# Mutating a minibinder against SUMO-1

This site on small ubiquitin-related modifier 1 (SUMO-1) posed a mixed chemical problem. Its nonpolar and aromatic side chains lay among glutamates and an aspartate, so a binder had to cover hydrophobic surface while accommodating charged groups that are costly to take out of water.

Target sequence: MSDQEAKPSTEDLGDKKEGEYIKLKVIGQDSSEIHFKVKMTTHLKKLKESYCQRQGVPMNSLRFLFEGQRIADNHTPKELGMEEEDVIEVYQEQTGGHSTV

Starting minibinder, 87 residues: SNEMRRLRELIRQLIPSLLLREGLVRVGPSAEDEALIQYFMDQLSEREIRTRLELARKYGGQEGMIAIRRFLRGFVKRVIRRMRAQQ

Predicted structure:
Amino acid sequence: MSDQEAKPSTEDLGDKKEGEYIKLKVIGQDSSEIHFKVKMTTHLKKLKESYCQRQGVPMNSLRFLFEGQRIADNHTPKELGMEEEDVIEVYQEQTGGHSTV
Amino acid sequence: SNEMRRLRELIRQLIPSLLLREGLVRVGPSAEDEALIQYFMDQLSEREIRTRLELARKYGGQEGMIAIRRFLRGFVKRVIRRMRAQQ
């Protein structure tokens, strides 16, 4: 009974009805699931930023994968071939400084 | 031969994401999830993989990937229906 109903989605920035929106599911290792609506032509950087902000972690602490491919900030759903209801997997970045010592 | 191996590796990368989409596994699969992933991999026949290799070769690139993904989505749903019918 988390704050999922109040979660921000990556809604379009304006009131324009340009481009097609799709819903993407972002699922973390803790099984949390957050949904975002994004335009097919919008850079996925904002989705990644919004997810990190909700998790309270820095942008560089997580990696986002689509079907085994790492999502760069300037990737768009269109160029990655994403469709409605596609899943983005979120993992911890593997660094030598990762916490659990 | 090498293309067949590479296609199997690609499919192995895609199956977990498709099962996750259906709610059957988690991100960072457990041993139980890995067994389920392997079960789905075992349901793929050599003939089906060869057919999809030919399609990937014909279309190539992004279009080939879309075709493979579409096939695997249907395949996963068929296996799920079969599993549910066995219960």
């Amino acid at each position: 009974m988390s704050d999922q109903e109040a979660k921000p989605s990556t809604e379009d920035l304006g009131d324009k009805k340009e481009g097609e929106y799709i819903k993407l599911k972002v699922i973390g290792q803790d099984s949390s699931e957050i949904h975002f609506k994004v335009k097919m032509t919008t850079h996925l950087k904002k989705l990644k930023e919004s997810y990190c902000q909700r998790q309270g972690v820095p942008m560089n602490s997580l990696r986002f994968l689509f079907e085994g491919q790492r999502i760069a900030d300037n990737h768009t759903p269109k160029e990655l071939g994403m469709e409605e209801e596609d899943v983005i997997e979120v993992y911890q970045e593997q660094t030598g400084g990762h916490s659990t010592v | 031969s090498n293309e067949m191996r590479r296609l199997r590796e690609l499919i192995r990368q895609l199956i977990p994401s498709l099962l996750l989409r259906e709610g059957l596994v988690r991100v960072g699969p457990s041993a139980e999830d890995e067994a389920l992933i392997q079960y789905f991999m075992d349901q793929l026949s050599e003939r089906e993989i060869r057919t999809r290799l030919e399609l990937a070769r014909k279309y190539g690139g992004q279009e080939g990937m879309i075709a493979i993904r579409r096939f695997l989505r249907g395949f996963v749903k068929r296996v799920i229906r079969r599993m549910r019918a066995q219960q």

In the starting model, binder helix 1 placed Leu14 and Ser17 against target Glu67, Leu20 against target Ile27, Val87 and Glu89, and Arg21 beside target Asp86. Binder Val27 reached the target's strands from a loop, while Arg69 and Arg73 on binder helix 4 faced its acidic loops.

All structures and binding effects described here were computed, and experiments would be needed to confirm them. Each design was made from and compared with the baseline, meaning the best design up to that point.

1. S17G, L20G and Q62F together sharply decreased predicted affinity. In binder helix 1, Ser17 had hydrogen-bonded to target Glu89 and Leu20 had covered the target's strands, while Gln62 in helix 4 had only grazed target Glu79. The mutant could not be placed reliably. Glycine removes side-chain contacts and tends to destabilize helices, a plausible cause, although the phenylalanine's effect could not be separated. The starting design remained the baseline.

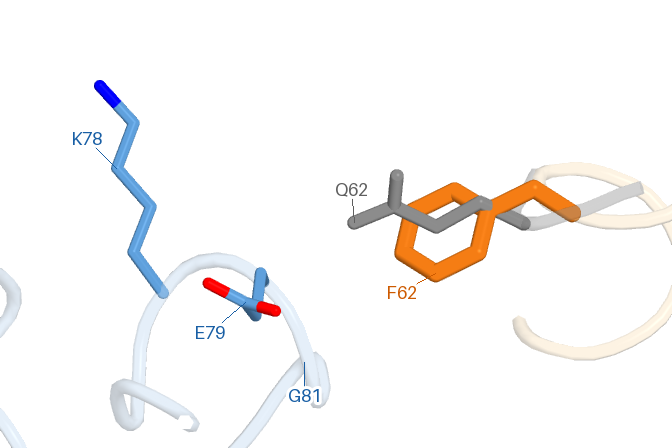
Q62F laid onto the earlier pose near target Lys78, Glu79 and Gly81, with the old side chain gray, the new one orange and target residues blue. Dashes in these pictures mark polar contacts in a single prediction; a bond that most other predictions lack is treated as absent in the text.

2. With R21H, R26T and R73N, the modelled interaction became much weaker. Binder Arg21 had formed a salt bridge with target Asp86, and binder Arg73 with target Glu83 and Asp86, whereas Arg26 in the binder loop had hardly reached target Ser31. No dependable binding geometry emerged. Removing so much positive charge opposite an acidic surface probably contributed, and the mutations were dropped.

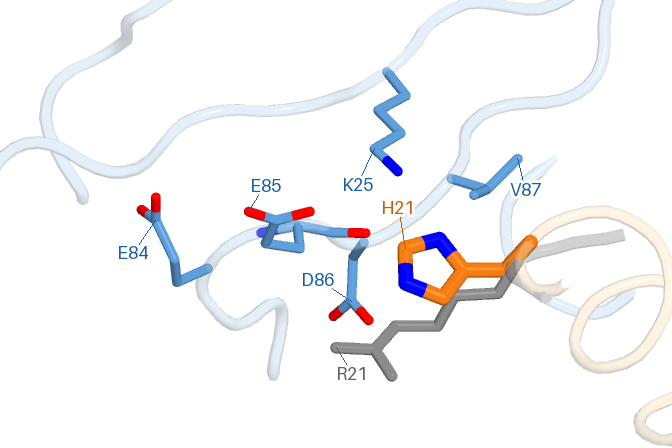
R21H overlaid on the earlier pose, beside target Glu84, Glu85, Asp86 and Val87.

3. P16R, L20V and M65R increased predicted affinity, and all three entered the baseline. In binder helix 4, Met65 had lacked a stable contact, whereas Arg65 hydrogen-bonded to target Gln69 and the backbone of target Glu67. In binder helix 1, Val20 only brushed the residues that leucine had covered, Ser17 lost its hydrogen bond, and neither Pro16 nor Arg16 engaged the target steadily. Added positive charge or the removal of a helical proline may have helped, but no single mutation could be credited.

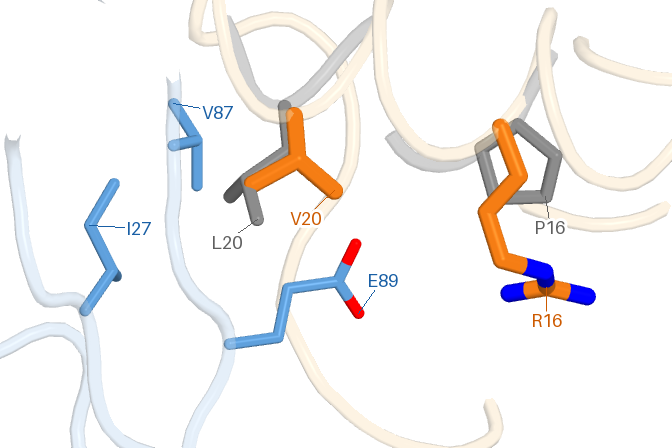
L20V and P16R with target Ile27, Val87 and Glu89.

4. V27L, R65T and I66V produced a large decrease in predicted affinity. Binder Val27 had rested against target Ile27, Gly28, Gln29, Glu89 and Tyr91, and leucine kept all of these except Tyr91. In binder helix 4, Thr65 lacked the arginine's hydrogen bonds, and Val66 scarcely reached target Gly81. Both the loop and the helix thus lost contacts, leaving the cause unresolved. The baseline was retained.

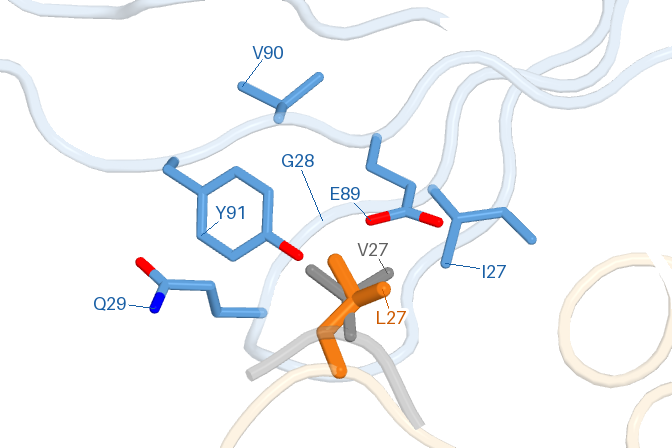
V27L among target Ile27, Gly28, Gln29, Glu89 and Tyr91.

5. L14K, R21K and Q62M left predicted affinity about the same and were not adopted. Binder Lys14 added a salt bridge to target Glu67, and binder Lys21 preserved the one to target Asp86. In binder helix 4, Met62 exchanged a hydrogen bond to target Gln69 for contact with target Glu79, Arg65 lost its hydrogen bonds, and Ile66 lost its packing against target Gly81. Gains and losses may have cancelled.

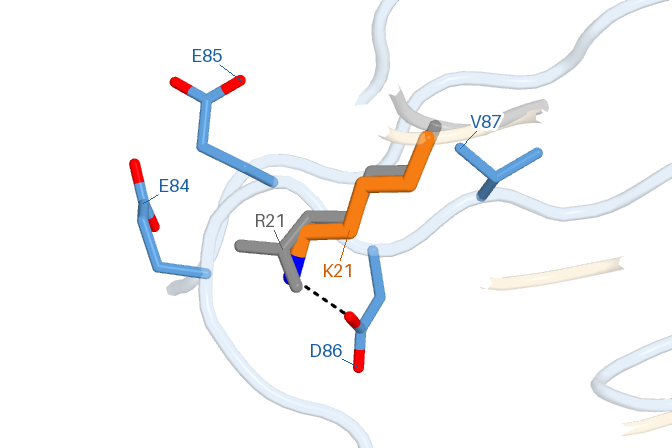
R21K near target Glu84, Glu85, Asp86 and Val87.

6. R21K alone made no appreciable difference to the modelled interaction. Like arginine, lysine at this helix 1 position paired with target Asp86 and lay against target Val87. It also touched target Glu85, and binder Ser17 regained its hydrogen bond to target Glu89. Either long, positive side chain appeared to suit this acidic loop. The baseline kept Arg21.

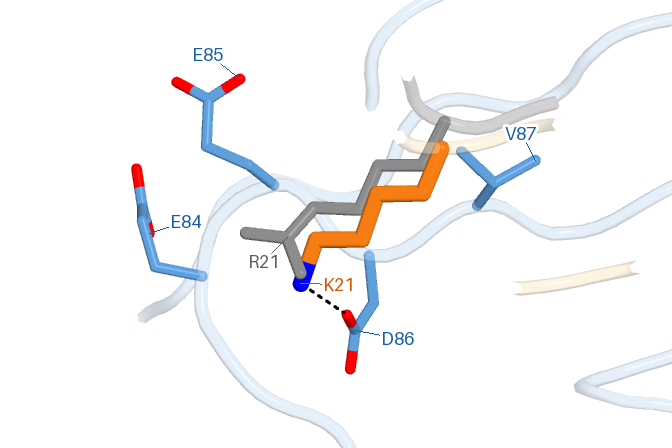
R21K with target Glu85, Asp86 and Val87.

7. V27Q made the modelled interaction far weaker. The glutamine in the binder loop still met target Glu89 and Tyr91 and added a hydrogen bond to the backbone of target Val90, but it lost target Ile27, Gly28 and Gln29. Binder Arg73 gained a salt bridge to target Glu67. The new polar contacts apparently could not replace the close fit of valine, which was retained.

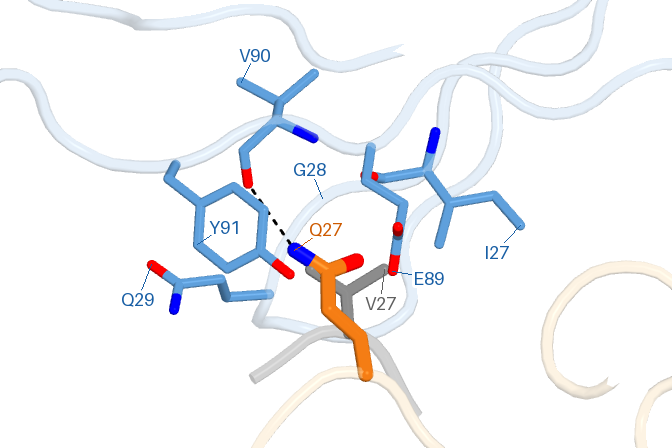
V27Q beside target Ile27, Gly28, Gln29, Glu89, Val90 and Tyr91.

8. After Q13M, R21Y, V27M and Q62H, predicted affinity decreased steeply. The mutations replaced binder Gln13, which had lain against target Gly68, along with the binder's salt-bridging Arg21, closely packed Val27 and hydrogen-bonding Gln62. The resulting complex was too uncertain for new contacts to be assigned. Lost charge and a longer loop side chain were both possible causes, and the design was set aside.

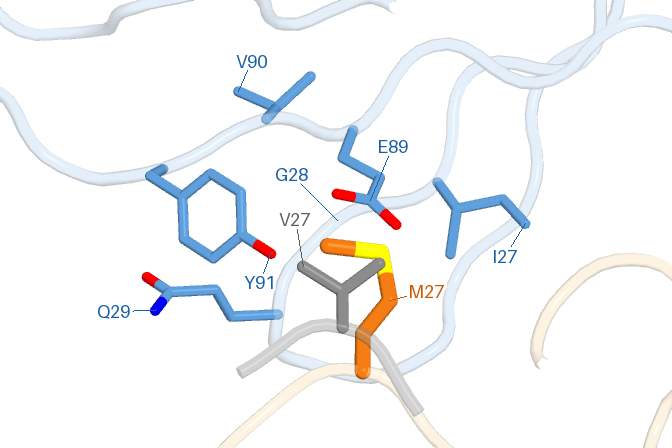
V27M with target Ile27, Gly28, Gln29, Glu89 and Tyr91.

9. V27K greatly decreased predicted affinity and was discarded. Valine's packing between target Ile27 and Tyr91 gave way to a model with no well-defined placement of the binder. Although target Glu89 lay nearby, positive charge brought no benefit at this loop position, which suggested that a compact, nonpolar shape mattered more here.

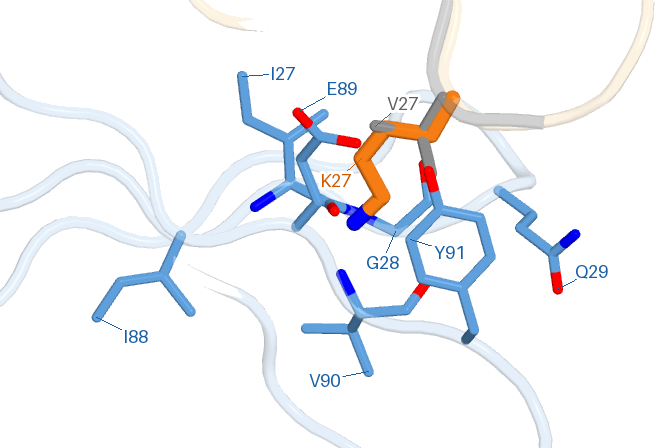
V27K superimposed on the earlier pose, near target Ile27, Gln29, Glu89 and Tyr91.

10. With R69E, the modelled interaction grew much weaker. Arg69 in binder helix 4 had lain against target Phe66, paired with target Glu67 and hydrogen-bonded to the backbone of target Gly81. Glutamate kept only contact with Glu67, bringing like charges together, and binder Arg65 lost its hydrogen bond to target Gln69. Repulsion was the likely cause, despite a new salt bridge from binder Arg73 to target Glu67. The baseline stood.

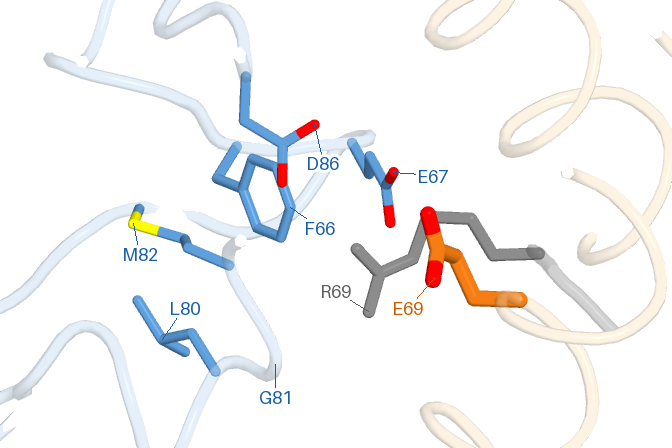
R69E near target Phe66, Glu67, Gly81 and Asp86.

11. V27L alone decreased predicted affinity and was not kept. Leucine in the binder loop again lost target Tyr91 while preserving valine's other contacts. Hydrophobicity therefore seemed insufficient without valine's shorter, beta-branched shape. The decrease was smaller than in design 4, implying that R65T, I66V or both had added to that loss.

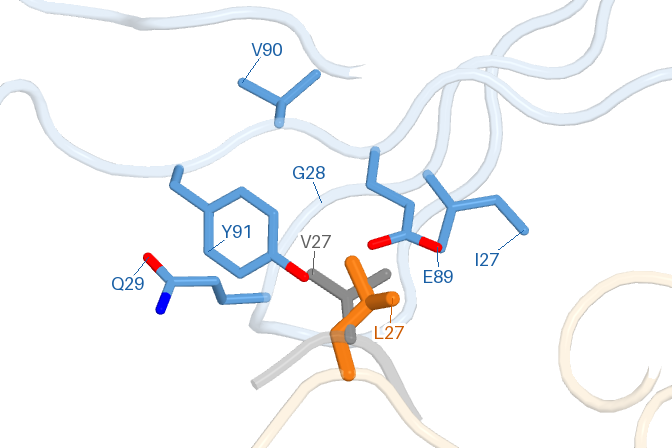
V27L beside target Ile27, Gly28, Gln29, Glu89 and Tyr91.

12. R21V, Q62M and R69K weakened the modelled interaction. Binder Val21 still touched target Val87 but could not pair with target Asp86. Binder Lys69 lost target Phe66 while forming salt bridges with target Glu67, Glu83 and Asp86. Binder Met62 lay along target Glu79, Leu80 and Gly81, and neither it nor binder Arg65 hydrogen-bonded to target Gln69. The charge lost at binder position 21 was a plausible but unisolated cause, and the baseline did not change.

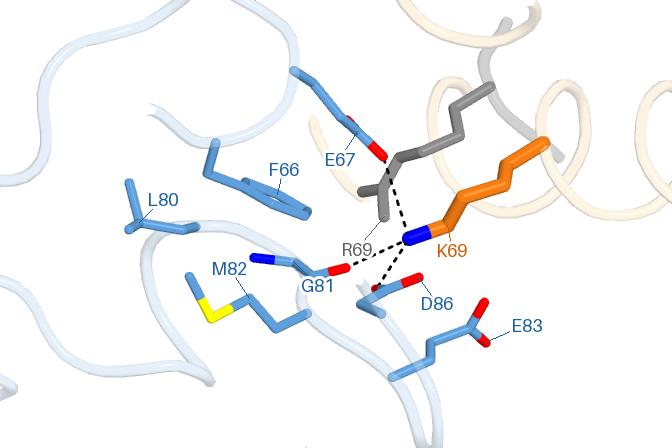
R69K with target Phe66, Glu67, Gly81, Glu83 and Asp86.

13. Q13D, L14E and I66V brought a large drop in predicted affinity. In binder helix 1, Asp13 stayed against target Gly68, while Glu14 put a negative charge next to target Glu67. In binder helix 4, Val66 only skimmed target Leu80 and Gly81, and Arg70 lost a salt bridge to target Glu83. Charge repulsion probably contributed, perhaps alongside looser packing. None of the mutations was carried forward.

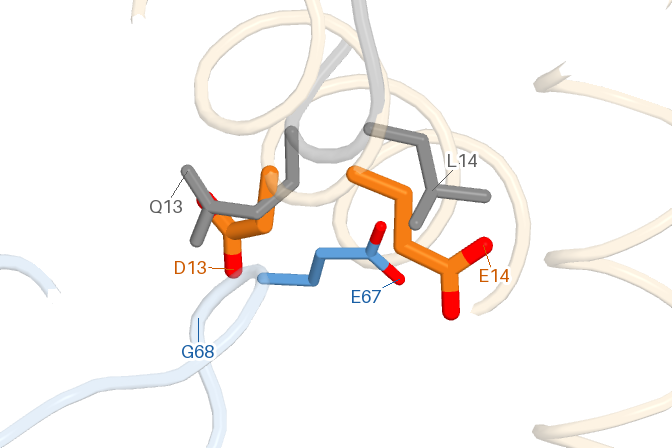
Q13D and L14E beside target Glu67 and Gly68.

14. R69A strengthened the modelled interaction and joined the baseline. Alanine gave up the arginine's salt bridge, hydrogen bond and packing, retaining only a glancing contact with target Glu67. Binder Arg73, a helical turn away, now paired with that glutamate. This may have compensated, but the contacts did not explain a net gain. The result suggested that R69E had suffered from the added acid more than from the missing arginine.

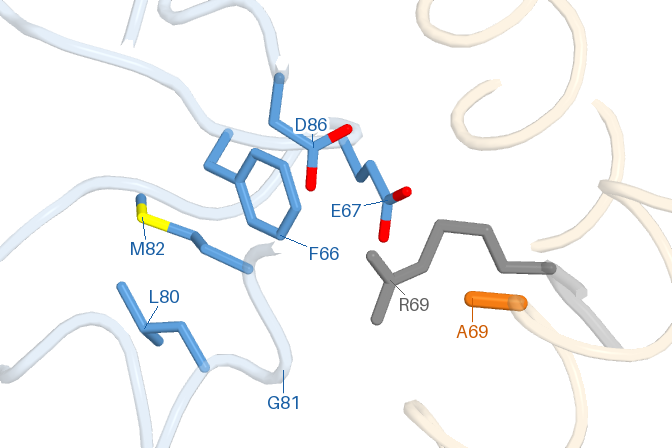
R69A near target Phe66, Glu67, Gly81 and Asp86.

15. With Q13R, V20I, V27R and R65I, predicted affinity fell sharply. In the baseline, binder Gln13 had touched target Gly68, binder Val20 and Val27 had faced the target's strands, and binder Arg65 had hydrogen-bonded to target Glu67 and Gln69. The mutant had no trustworthy bound arrangement. V27R was the leading suspect given the earlier V27K result, so little could be learned about its companions. The design was dropped.

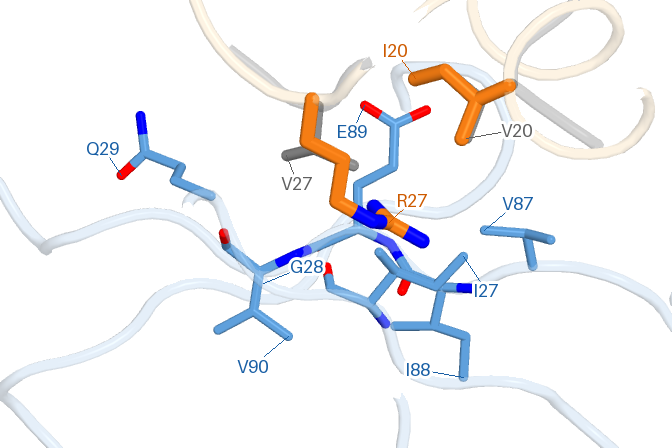
V27R and V20I laid onto the earlier pose, with target Ile27, Gly28, Gln29, Val87 and Glu89.

16. Q62V, R65S, I66M and R70D, all in binder helix 4, left the modelled interaction far weaker. Binder Gln62 and Arg65 had hydrogen-bonded to target Gln69 and nearby backbone, binder Ile66 had covered target Leu80 and Gly81, and binder Arg70 had paired with target Glu83. The new contacts could not be established. Losing two arginines and adding an aspartate probably suited the acidic surface poorly, and the baseline was kept.

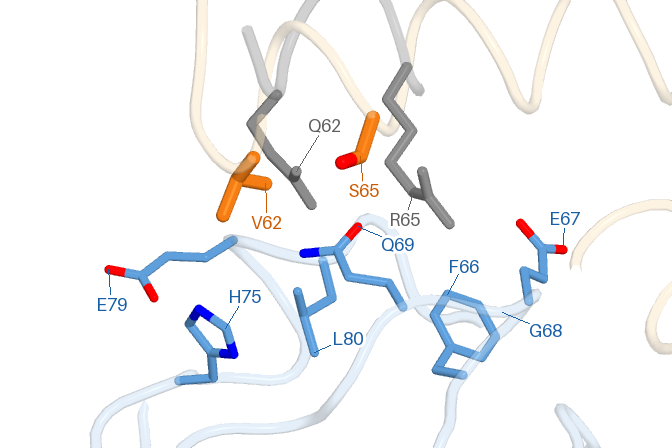
Q62V and R65S near target Glu67, Gln69, Glu79 and Leu80.

17. Q13R, V20L, R52S and A69R increased predicted affinity and formed the new baseline. Binder Arg13 hydrogen-bonded to the backbone of target Glu67, and the restored Leu20 lay against target Val87 and Glu89. The restored Arg69 now formed salt bridges with target Glu67, Glu83 and Asp86. Position 52 in binder helix 3 had no lasting target contact before or after. Binder Arg16 gained a salt bridge to target Glu89, and binder Arg21 left target Glu84 and Val87 for Glu83 and Glu85, while binder Arg70 lost its pairing with target Glu83. The broader charge network may explain the gain, but the return of Arg69 was not shown to help by itself.

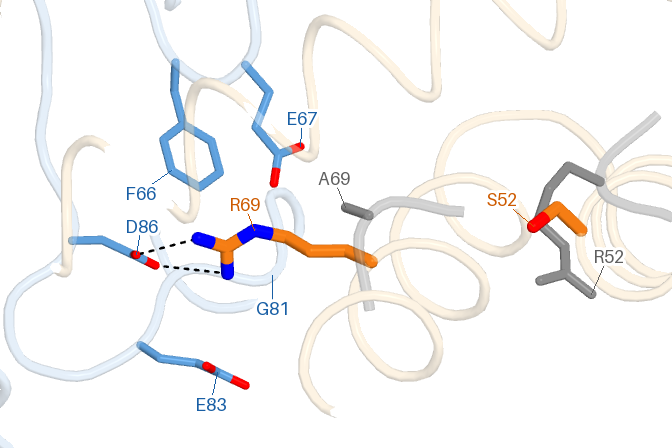
A69R and R52S with target Phe66, Glu67, Gly81, Glu83 and Asp86.

18. R21Y, V27S and I66N decreased predicted affinity by a wide margin. Binder Tyr21 met target Lys25, Glu85 and Val87 but lacked the salt bridges to target Glu83 and Asp86. Binder Ser27 replaced valine's packing with a hydrogen bond to target Glu89, and binder Asn66 left target Leu80, hydrogen-bonding to the backbone of target Gly81. The binder shifted, and its Leu14 and Ser17 lost target Glu67. The new contacts apparently could not offset the lost packing and charge, so the baseline remained.

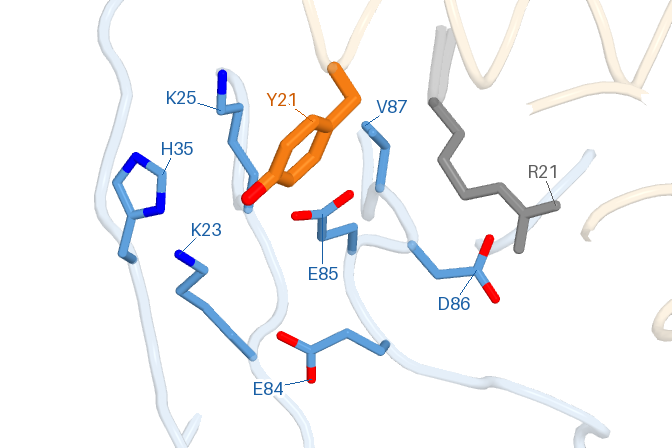
R21Y among target Lys25, Glu85, Asp86 and Val87.

19. R65P left the modelled interaction about as strong as before and was not adopted. Binder Arg65 had formed a salt bridge and a backbone hydrogen bond with target Glu67 and touched target Gln69, whereas proline made no persistent contact. The contacts did not explain this tolerance, particularly as proline often disrupts helices. Arg65 appeared dispensable in this baseline.

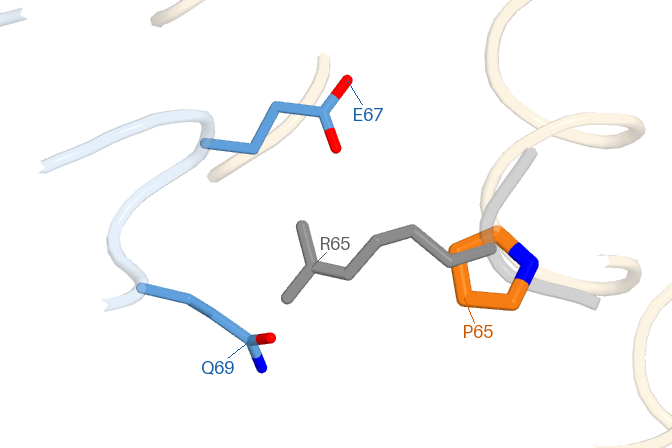
R65P beside target Glu67 and Gln69.

Design 17 was the best overall, with a confidently modelled interface and much higher predicted affinity than the start. Its net mutations were Q13R, P16R, R52S and M65R, since binder positions 20 and 69 had returned to their original residues.

Final sequence: SNEMRRLRELIRRLIRSLLLREGLVRVGPSAEDEALIQYFMDQLSEREIRTSLELARKYGGQEGRIAIRRFLRGFVKRVIRRMRAQQ

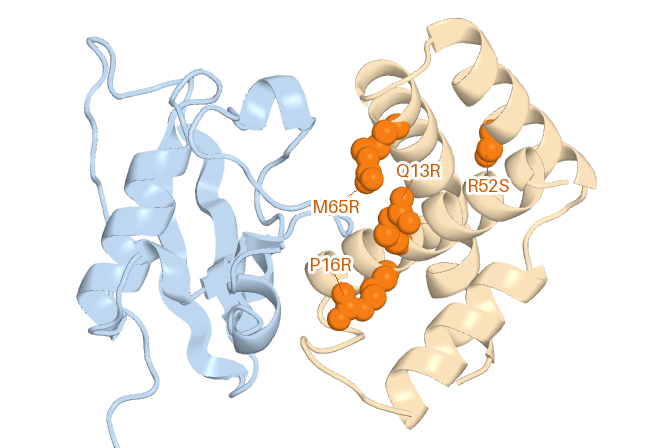
The final complex, with the target pale blue, the binder pale orange and side chains that differ from the start shown as orange spheres.

The predictions favored a compact nonpolar contact combined with positively charged helices. The clearest preference was for valine at binder position 27, against target Ile27, Gly28, Gln29, Glu89 and Tyr91. Leucine there decreased predicted affinity, and glutamine or lysine decreased it greatly. Leucine or valine at binder position 20 and isoleucine at 66 supplied further nonpolar contact, although neither position was varied alone.

Opposite the acidic loops, the predictions accepted arginine or lysine at binder position 21, beside target Asp86. The best design also placed binder arginines 13, 16, 65, 69 and 73 around target Glu67, Glu83, Asp86 and Glu89. These were not all individually required, since position 65 tolerated proline and alanine outperformed arginine at 69 in one baseline. The predictions argued against long or polar side chains at binder position 27 and an acid at 69. On the less direct evidence of combined mutations, they also disfavored acids at binder positions 13, 14 and 70, glycines in helix 1, and the loss of positive charge at 21 and 73.